The target was a bacterial KANL3/Tex30 alpha/beta hydrolase-like domain-containing protein.

Target sequence: MTAVARLLLCHGAGAGCDSAFMQQLAAALQQQQIEVALFEFAYMQRKRELGTPVPPPKVASLLPELAAAIKALGDDLPLFIGGKSMGGRVASLLAALPESLEERVGAVFAYGYPFHPPRKTQWRTGHFSVLSRPLIIMQGERDPFGNYAELSALMSAWPEVTVHWLQTADHDFQPLKSSGLSQRQLIVQAAELTRGTIDAILAKVKY

Starting minibinder sequence: MSAKANEIYDELLEDGREEGREYRNEVDESVEEFLSDLIKENYGDAGLSDEEIEEILERLVRAYREAKR

This is the structural model for those sequences.
Amino acid sequence: MTAVARLLLCHGAGAGCDSAFMQQLAAALQQQQIEVALFEFAYMQRKRELGTPVPPPKVASLLPELAAAIKALGDDLPLFIGGKSMGGRVASLLAALPESLEERVGAVFAYGYPFHPPRKTQWRTGHFSVLSRPLIIMQGERDPFGNYAELSALMSAWPEVTVHWLQTADHDFQPLKSSGLSQRQLIVQAAELTRGTIDAILAKVKY
Amino acid sequence: MSAKANEIYDELLEDGREEGREYRNEVDESVEEFLSDLIKENYGDAGLSDEEIEEILERLVRAYREAKR
Repeated sequence: MTAVARLLLCHGAGAGCDSAFMQQLAAALQQQQIEVALFEFAYMQRKRELGTPVPPPKVASLLPELAAAIKALGDDLPLFIGGKSMGGRVASLLAALPESLEERVGAVFAYGYPFHPPRKTQWRTGHFSVLSRPLIIMQGERDPFGNYAELSALMSAWPEVTVHWLQTADHDFQPLKSSGLSQRQLIVQAAELTRGTIDAILAKVKY
Repeated sequence: MSAKANEIYDELLEDGREEGREYRNEVDESVEEFLSDLIKENYGDAGLSDEEIEEILERLVRAYREAKR
């Protein structure tokens, strides 16, 4: 008996599940006794077939793929969903659709949430007010898609959303050299925070 | 923008135009994340500053959306 939960984990927009980030995150989560199911969207399968970059479709086109992947998973472990960047946003959008997210999904985890395009003001948070499940975001303080300085005052507006800030990190959890931290350490920290959150959620359900 | 950053921009622009034609009508919401990942995957160790990366990204997004037509 080694795993306490399963996390269906989606890749980001331009880098698939074989990326160093996704592989390191999956390994760190497994060290936390979380079984990771890496999910690859069809457009990324096409990238592998062609050997060249293939851009993602609109996120709305990705929602049915994720919903089907959830439905295909067994019910032998408590289930969570999430992803890197775009993948985390897709998972969060599914949790905002009133009849689309299976009740067994306990929360959504985003690793580098893309709050807005860099230097832009088009915020991708409109669905945060109607989430049916908690959204837990692991975010670099220097992430150009949403940094600590601009977000720290806004978080009270979204009671279902929690942000854990990773010291000096960018969008890929790469810290500044001056911090004395490494990307690997911050990925491990994100996995530990994921486990702590899962434990808290599961303790409440056993109630 | 440095000469190295311009060189990277030109390489990514050519590749993006060719592949983007298949998904042209669907790419609007995630293009920045997509191009950011491409820059990181292909040029993450090129010594680019954060400002240079953001400038490349902004220019690539503009070019990519123009090629969408």

All structures and effects on binding described here were computational predictions, not measurements.

The first design, F34R + D37L, gave a large predicted loss against the starting binder and was dropped. In the binder's second helix, F34 had rested against target A13, G14 and the P53 to P56 loop, while D37 had hydrogen-bonded to the backbone of A13 and G14. The variant could not be placed reliably, so its contacts were unknown. A charge on that nonpolar surface and the removal of a hydrogen-bonding side chain were both plausible causes.

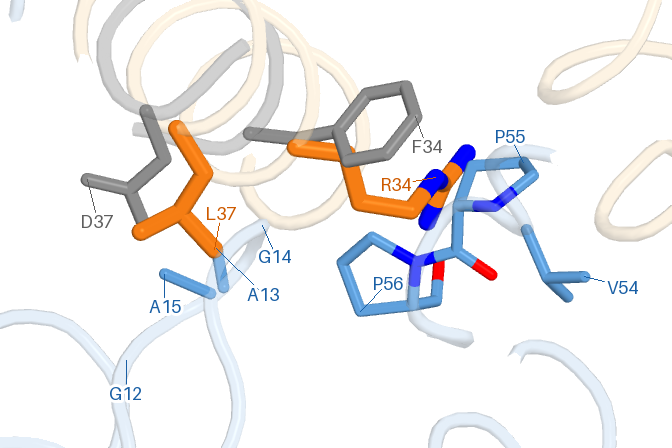
F34R + D37L overlaid on the earlier pose beside target G12 to A15 and V54 to P56, with old side chains gray, new ones orange and target residues blue. Each close-up shows one of several predicted models, with close polar atoms joined by dashes; the discussion ignores those that don't recur across predictions.

Predicted affinity rose sharply with S36Y, which was carried forward. Serine at this second-helix position had touched only target F145, whereas tyrosine reached H171 as well. The ring probably covered more of the surface formed by these two aromatic residues, and the gain came despite a lost salt bridge between binder E55 and target R119.

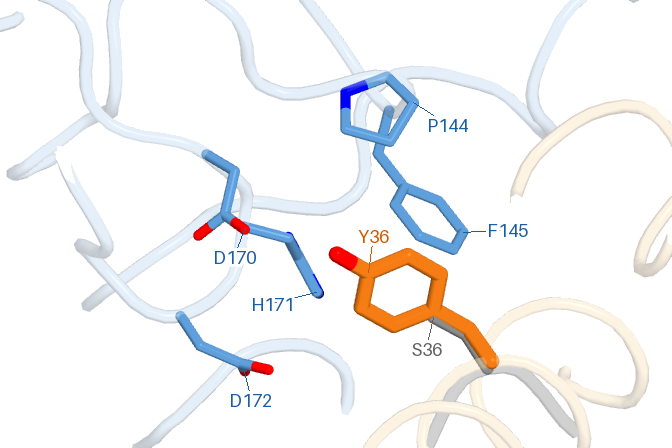
S36Y near target P144, F145 and D170 to D172.

Y23S + E58W left predicted affinity about level with the best design so far and was not kept. In the first helix, serine gave up the tyrosine's contacts with target V54 and P55. In the third, tryptophan traded a salt bridge to target R119 for packing along P118 to K120 and a hydrogen bond to the P118 backbone. The changes may have offset each other, or neither may have mattered much.

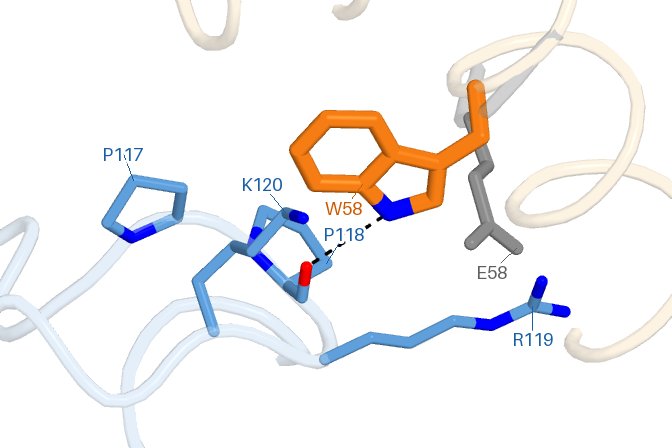
E58W alongside target P117, P118, R119 and K120.

E26I + Y36V produced a predicted loss and was set aside. In the binder loop, E26 had only grazed target P56 to K58, and isoleucine settled against P55. Valine at 36 kept target F145 but fell short of H171, and binder E54 lost contact with target P144. Removing the tyrosine was the likelier cause, given the S36Y result, although the pairing left this unproven.

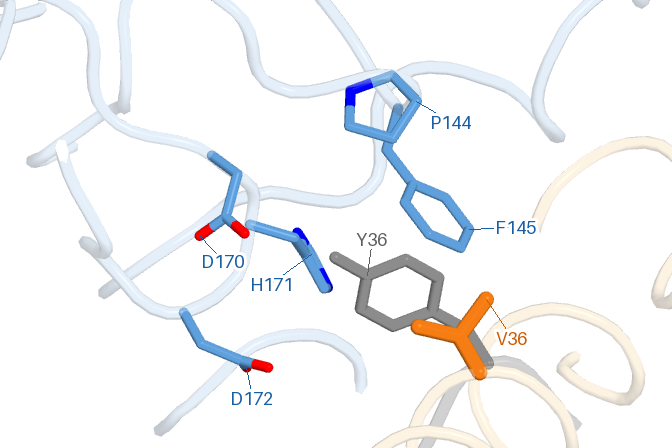
Y36V with target F145, H171 and their neighbors.

On its own, E33W caused a large predicted loss, so the glutamate stayed. From the second helix, E33 had lain against target P114 and F145 and formed a salt bridge with R124. Tryptophan also reached target A13, V59, M86 and R89, but could not preserve the charge pair. Binder F34 lost target A13 and G14, and binder E29 lost its backbone hydrogen bond to R124 while gaining a salt bridge to R89. The added contacts apparently did not make up for the missing charge and disturbed neighbors.

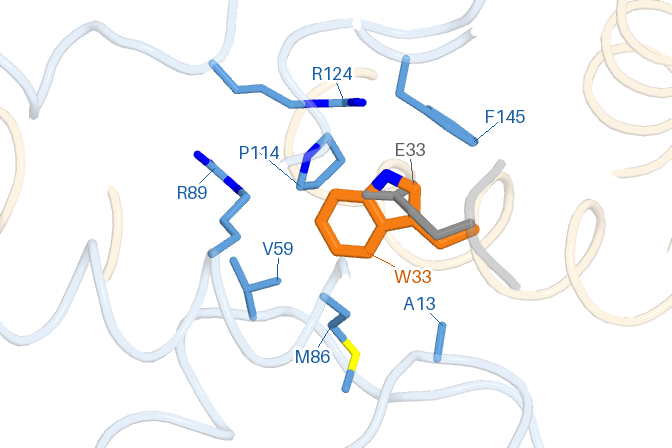
E33W among target A13, V59, M86, R89, P114, R124 and F145.

E58Q made no appreciable difference to predicted affinity and was not adopted. The salt bridge to target R119 gave way to a hydrogen bond with the backbone of target P118. This suggested that a neutral polar contact could stand in for the charge at this third-helix position.

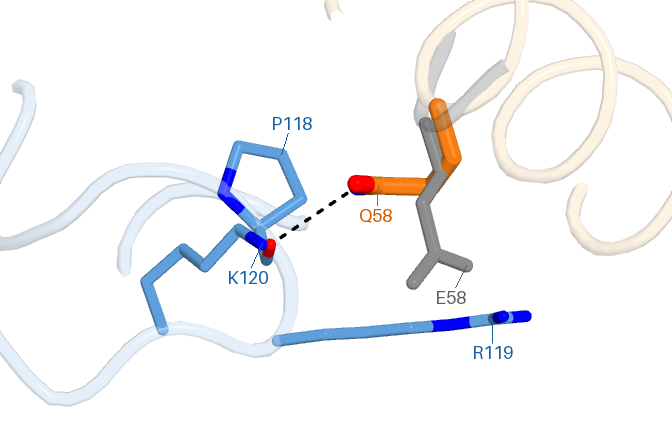
E58Q next to target P118, R119 and K120.

With E19Q + E33F, predicted affinity fell steeply, and both changes were discarded. Binder position 19 had no stable target contact before or after. Phenylalanine at 33 added contacts with target A13 and M86 but gave up the R124 salt bridge. Once again, binder F34 lost target A13 and G14, and binder E29 lost its backbone bond to R124. The resemblance to E33W pointed to the aromatic ring at 33 as the probable problem.

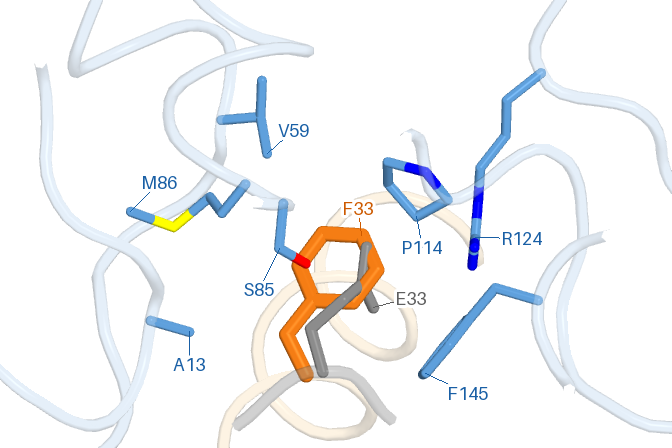
E33F surrounded by target A13, M86, P114, R124 and F145.

E19L brought a large predicted gain and joined S36Y in the best design so far. Where glutamate had made no lasting contact, leucine reached from the first helix to target P53. Salt bridges also appeared between binder E29 and target R89, and between binder E55 and target R119. A nonpolar side chain probably suited the proline ring and extended the hydrophobic patch formed by binder Y23 and F34.

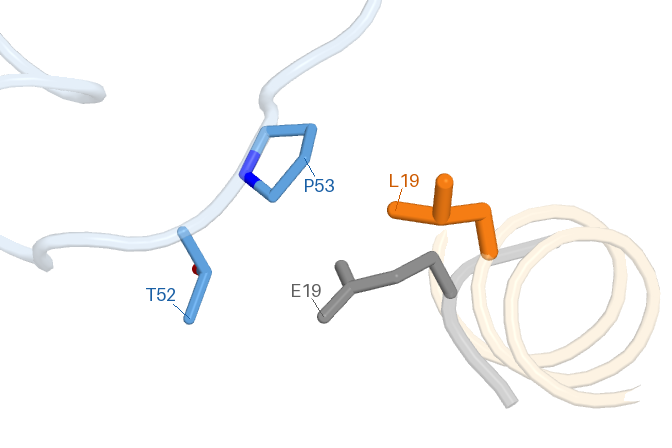
E19L beside target T52 and P53.

E29Q + F34Q led to a large predicted loss and went no further. In the binder loop, E29 had touched target K58 and V59, hydrogen-bonded to the V59 backbone, paired with R89 and bonded to R124 through its own backbone. Glutamine retained only the K58 contact. At 34, glutamine gained a hydrogen bond to the target V54 backbone but lost the ring's packing against P53 to P55. Either change could have accounted for the drop.

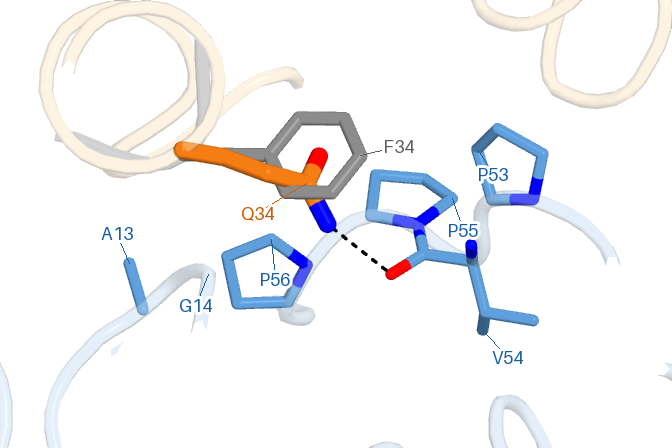
F34Q with target A13, G14 and P53 to P56.

For E29D + L57M, predicted affinity fell, and the pair was dropped. Aspartate kept the hydrogen bond to the target V59 backbone, but met R89 through a backbone hydrogen bond instead of a salt bridge. Methionine in the third helix lay against target P118 just as leucine had. The shorter acid may have lacked the reach to pair with R89, though a cost from methionine could not be excluded.

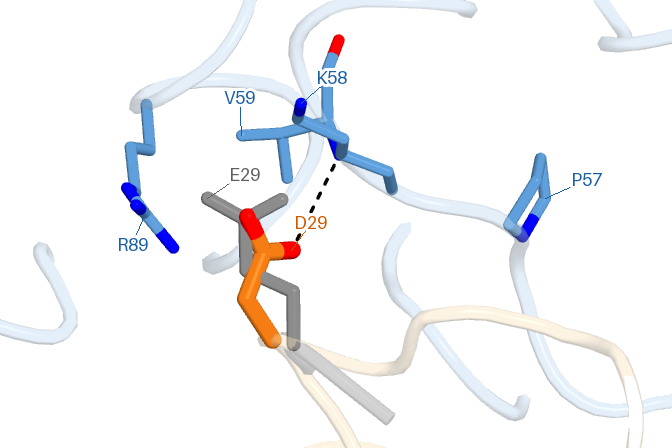
E29D near target P57, K58, V59 and R89.

F34G + E58Y came out as a predicted loss and was not retained. Glycine gave up the target's P53 to P56 loop and only brushed A13 and G14, while tyrosine reduced the salt bridge with target R119 to a glancing contact. Binder E32 also lost target R124 and F145. Since position 58 had tolerated glutamine, the missing ring at 34 was the stronger suspect. New contacts from binder L19 and S30 to the vacated loop may have softened the loss.

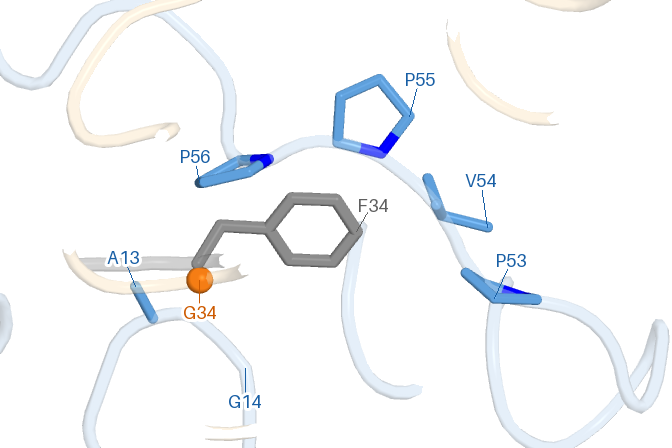
F34G facing target A13, G14 and P53 to P56.

D37S was roughly neutral for predicted affinity, and aspartate remained. It had hydrogen-bonded to the backbone of target G14 and A15, but also sat near the like charge of target D172. Serine still touched G14 without those bonds, and binder F34 lost its G14 contact. Relief from charge repulsion may have balanced what was given up.

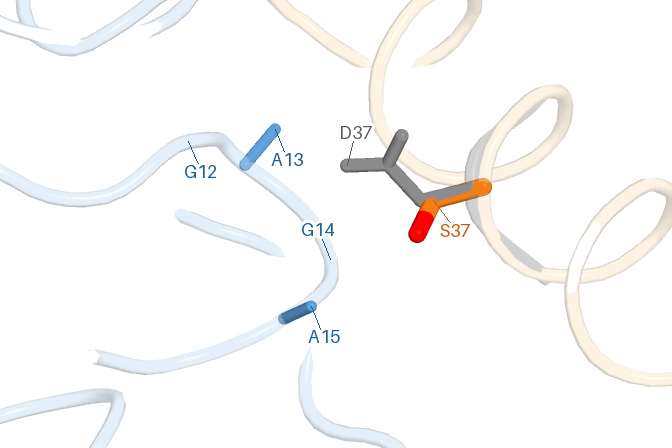
D37S beside target G12, A13, G14 and A15.

After D37W + E41L, predicted affinity fell sharply, so neither second-helix change was kept. Tryptophan lay against target G14 and A15 without the backbone hydrogen bonds, and leucine lost the glutamate's marginal contacts with target G14 and K47. Binder L19 also came away from target P53, and binder F34 from A13 and G14. Because serine had been tolerated at 37, crowding seemed a better explanation than lost hydrogen bonds, although E41L may have contributed.

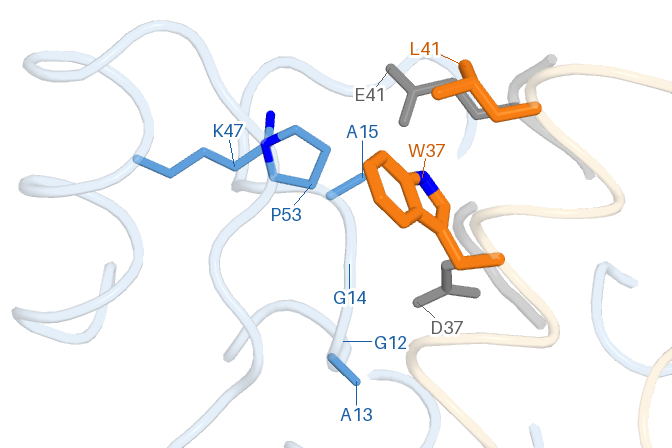
D37W + E41L with target G12 to A15, K47 and P53.

E54M resulted in a predicted loss and was left out. Methionine in the third helix kept the contact with target P144 and lay along P118 and R119, but the salt bridge to R119 disappeared. So did those from binder E55 to target R119 and from binder E32 to target R124. Charge pairing appeared to be worth more here than added nonpolar contact.

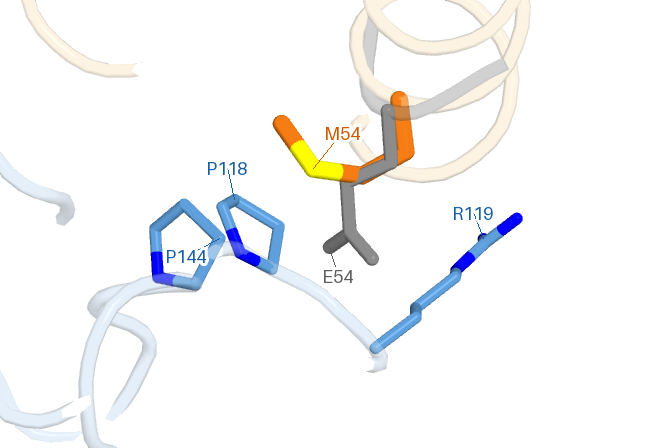
E54M among target P118, R119 and P144.

G16V + S30N gave a predicted gain, and both changes were kept. Position 16 in the first helix had no persistent target contact as either residue, and asparagine in the loop touched target M86 as serine had. Elsewhere, binder D37 gained packing against target A15, while binder E32 lost its salt bridge to target R124. These contacts did not explain the gain. Replacing glycine may have steadied the helix, but neither change was tested alone.

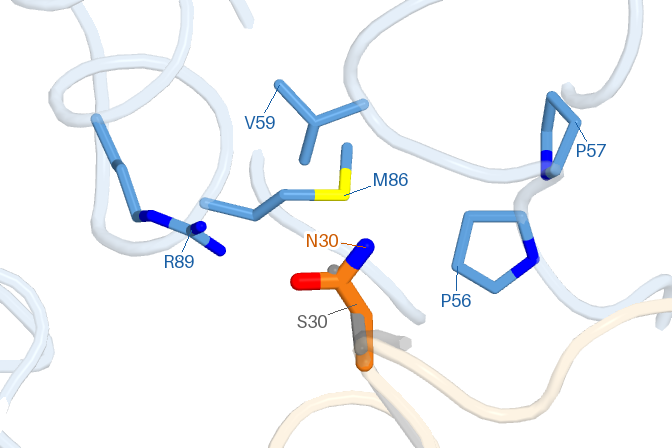
S30N near target P56, P57, V59, M86 and R89.

The best design overall carried G16V + E19L + S30N + S36Y. It showed a large predicted gain over the start, and its interface was modelled with confidence.

Final sequence: MSAKANEIYDELLEDVRELGREYRNEVDENVEEFLYDLIKENYGDAGLSDEEIEEILERLVRAYREAKR

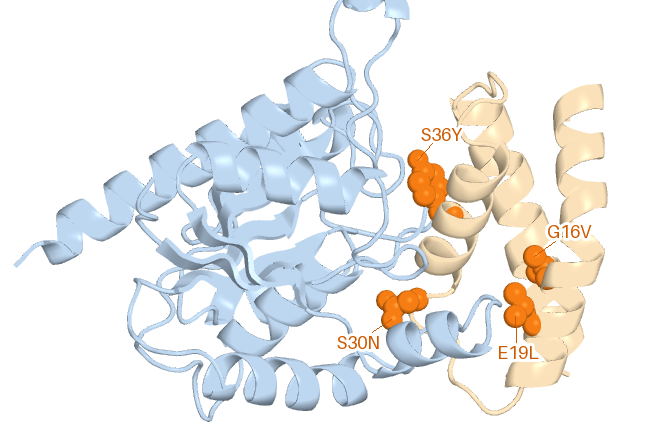
The whole final complex, with the target pale blue, the binder pale orange and the side chains of G16V, E19L, S30N and S36Y as orange spheres.

For this target, the predictions favored nonpolar and aromatic side chains on two surfaces. Binder L19, Y23 and F34 covered the target's P53 to P56 loop, and binder Y36 spanned target F145 and H171. Leucine at 19 and tyrosine at 36 had the clearest support, each from a single change. Every design that replaced F34 lost predicted affinity, though always alongside a second change. Binder V16 and N30 were favored as a pair, for reasons that remained unclear.

The predictions also favored glutamates facing target arginines: binder E33 with R124, E54 with R119 and, on the evidence of paired changes, E29 with R89. Binder position 58 was more permissive, and position 37 accepted a small polar residue, either aspartate or serine. The changes to avoid were aromatic rings at 33, removal of the acid at 54 and, less certainly, bulky nonpolar residues at 37, a shorter or neutral residue at 29, and loss of the rings at 34 and 36. Extra contacts brought no predicted benefit when they came at the cost of the salt bridges at 33 or 54, or of F34's hold on target A13 and G14.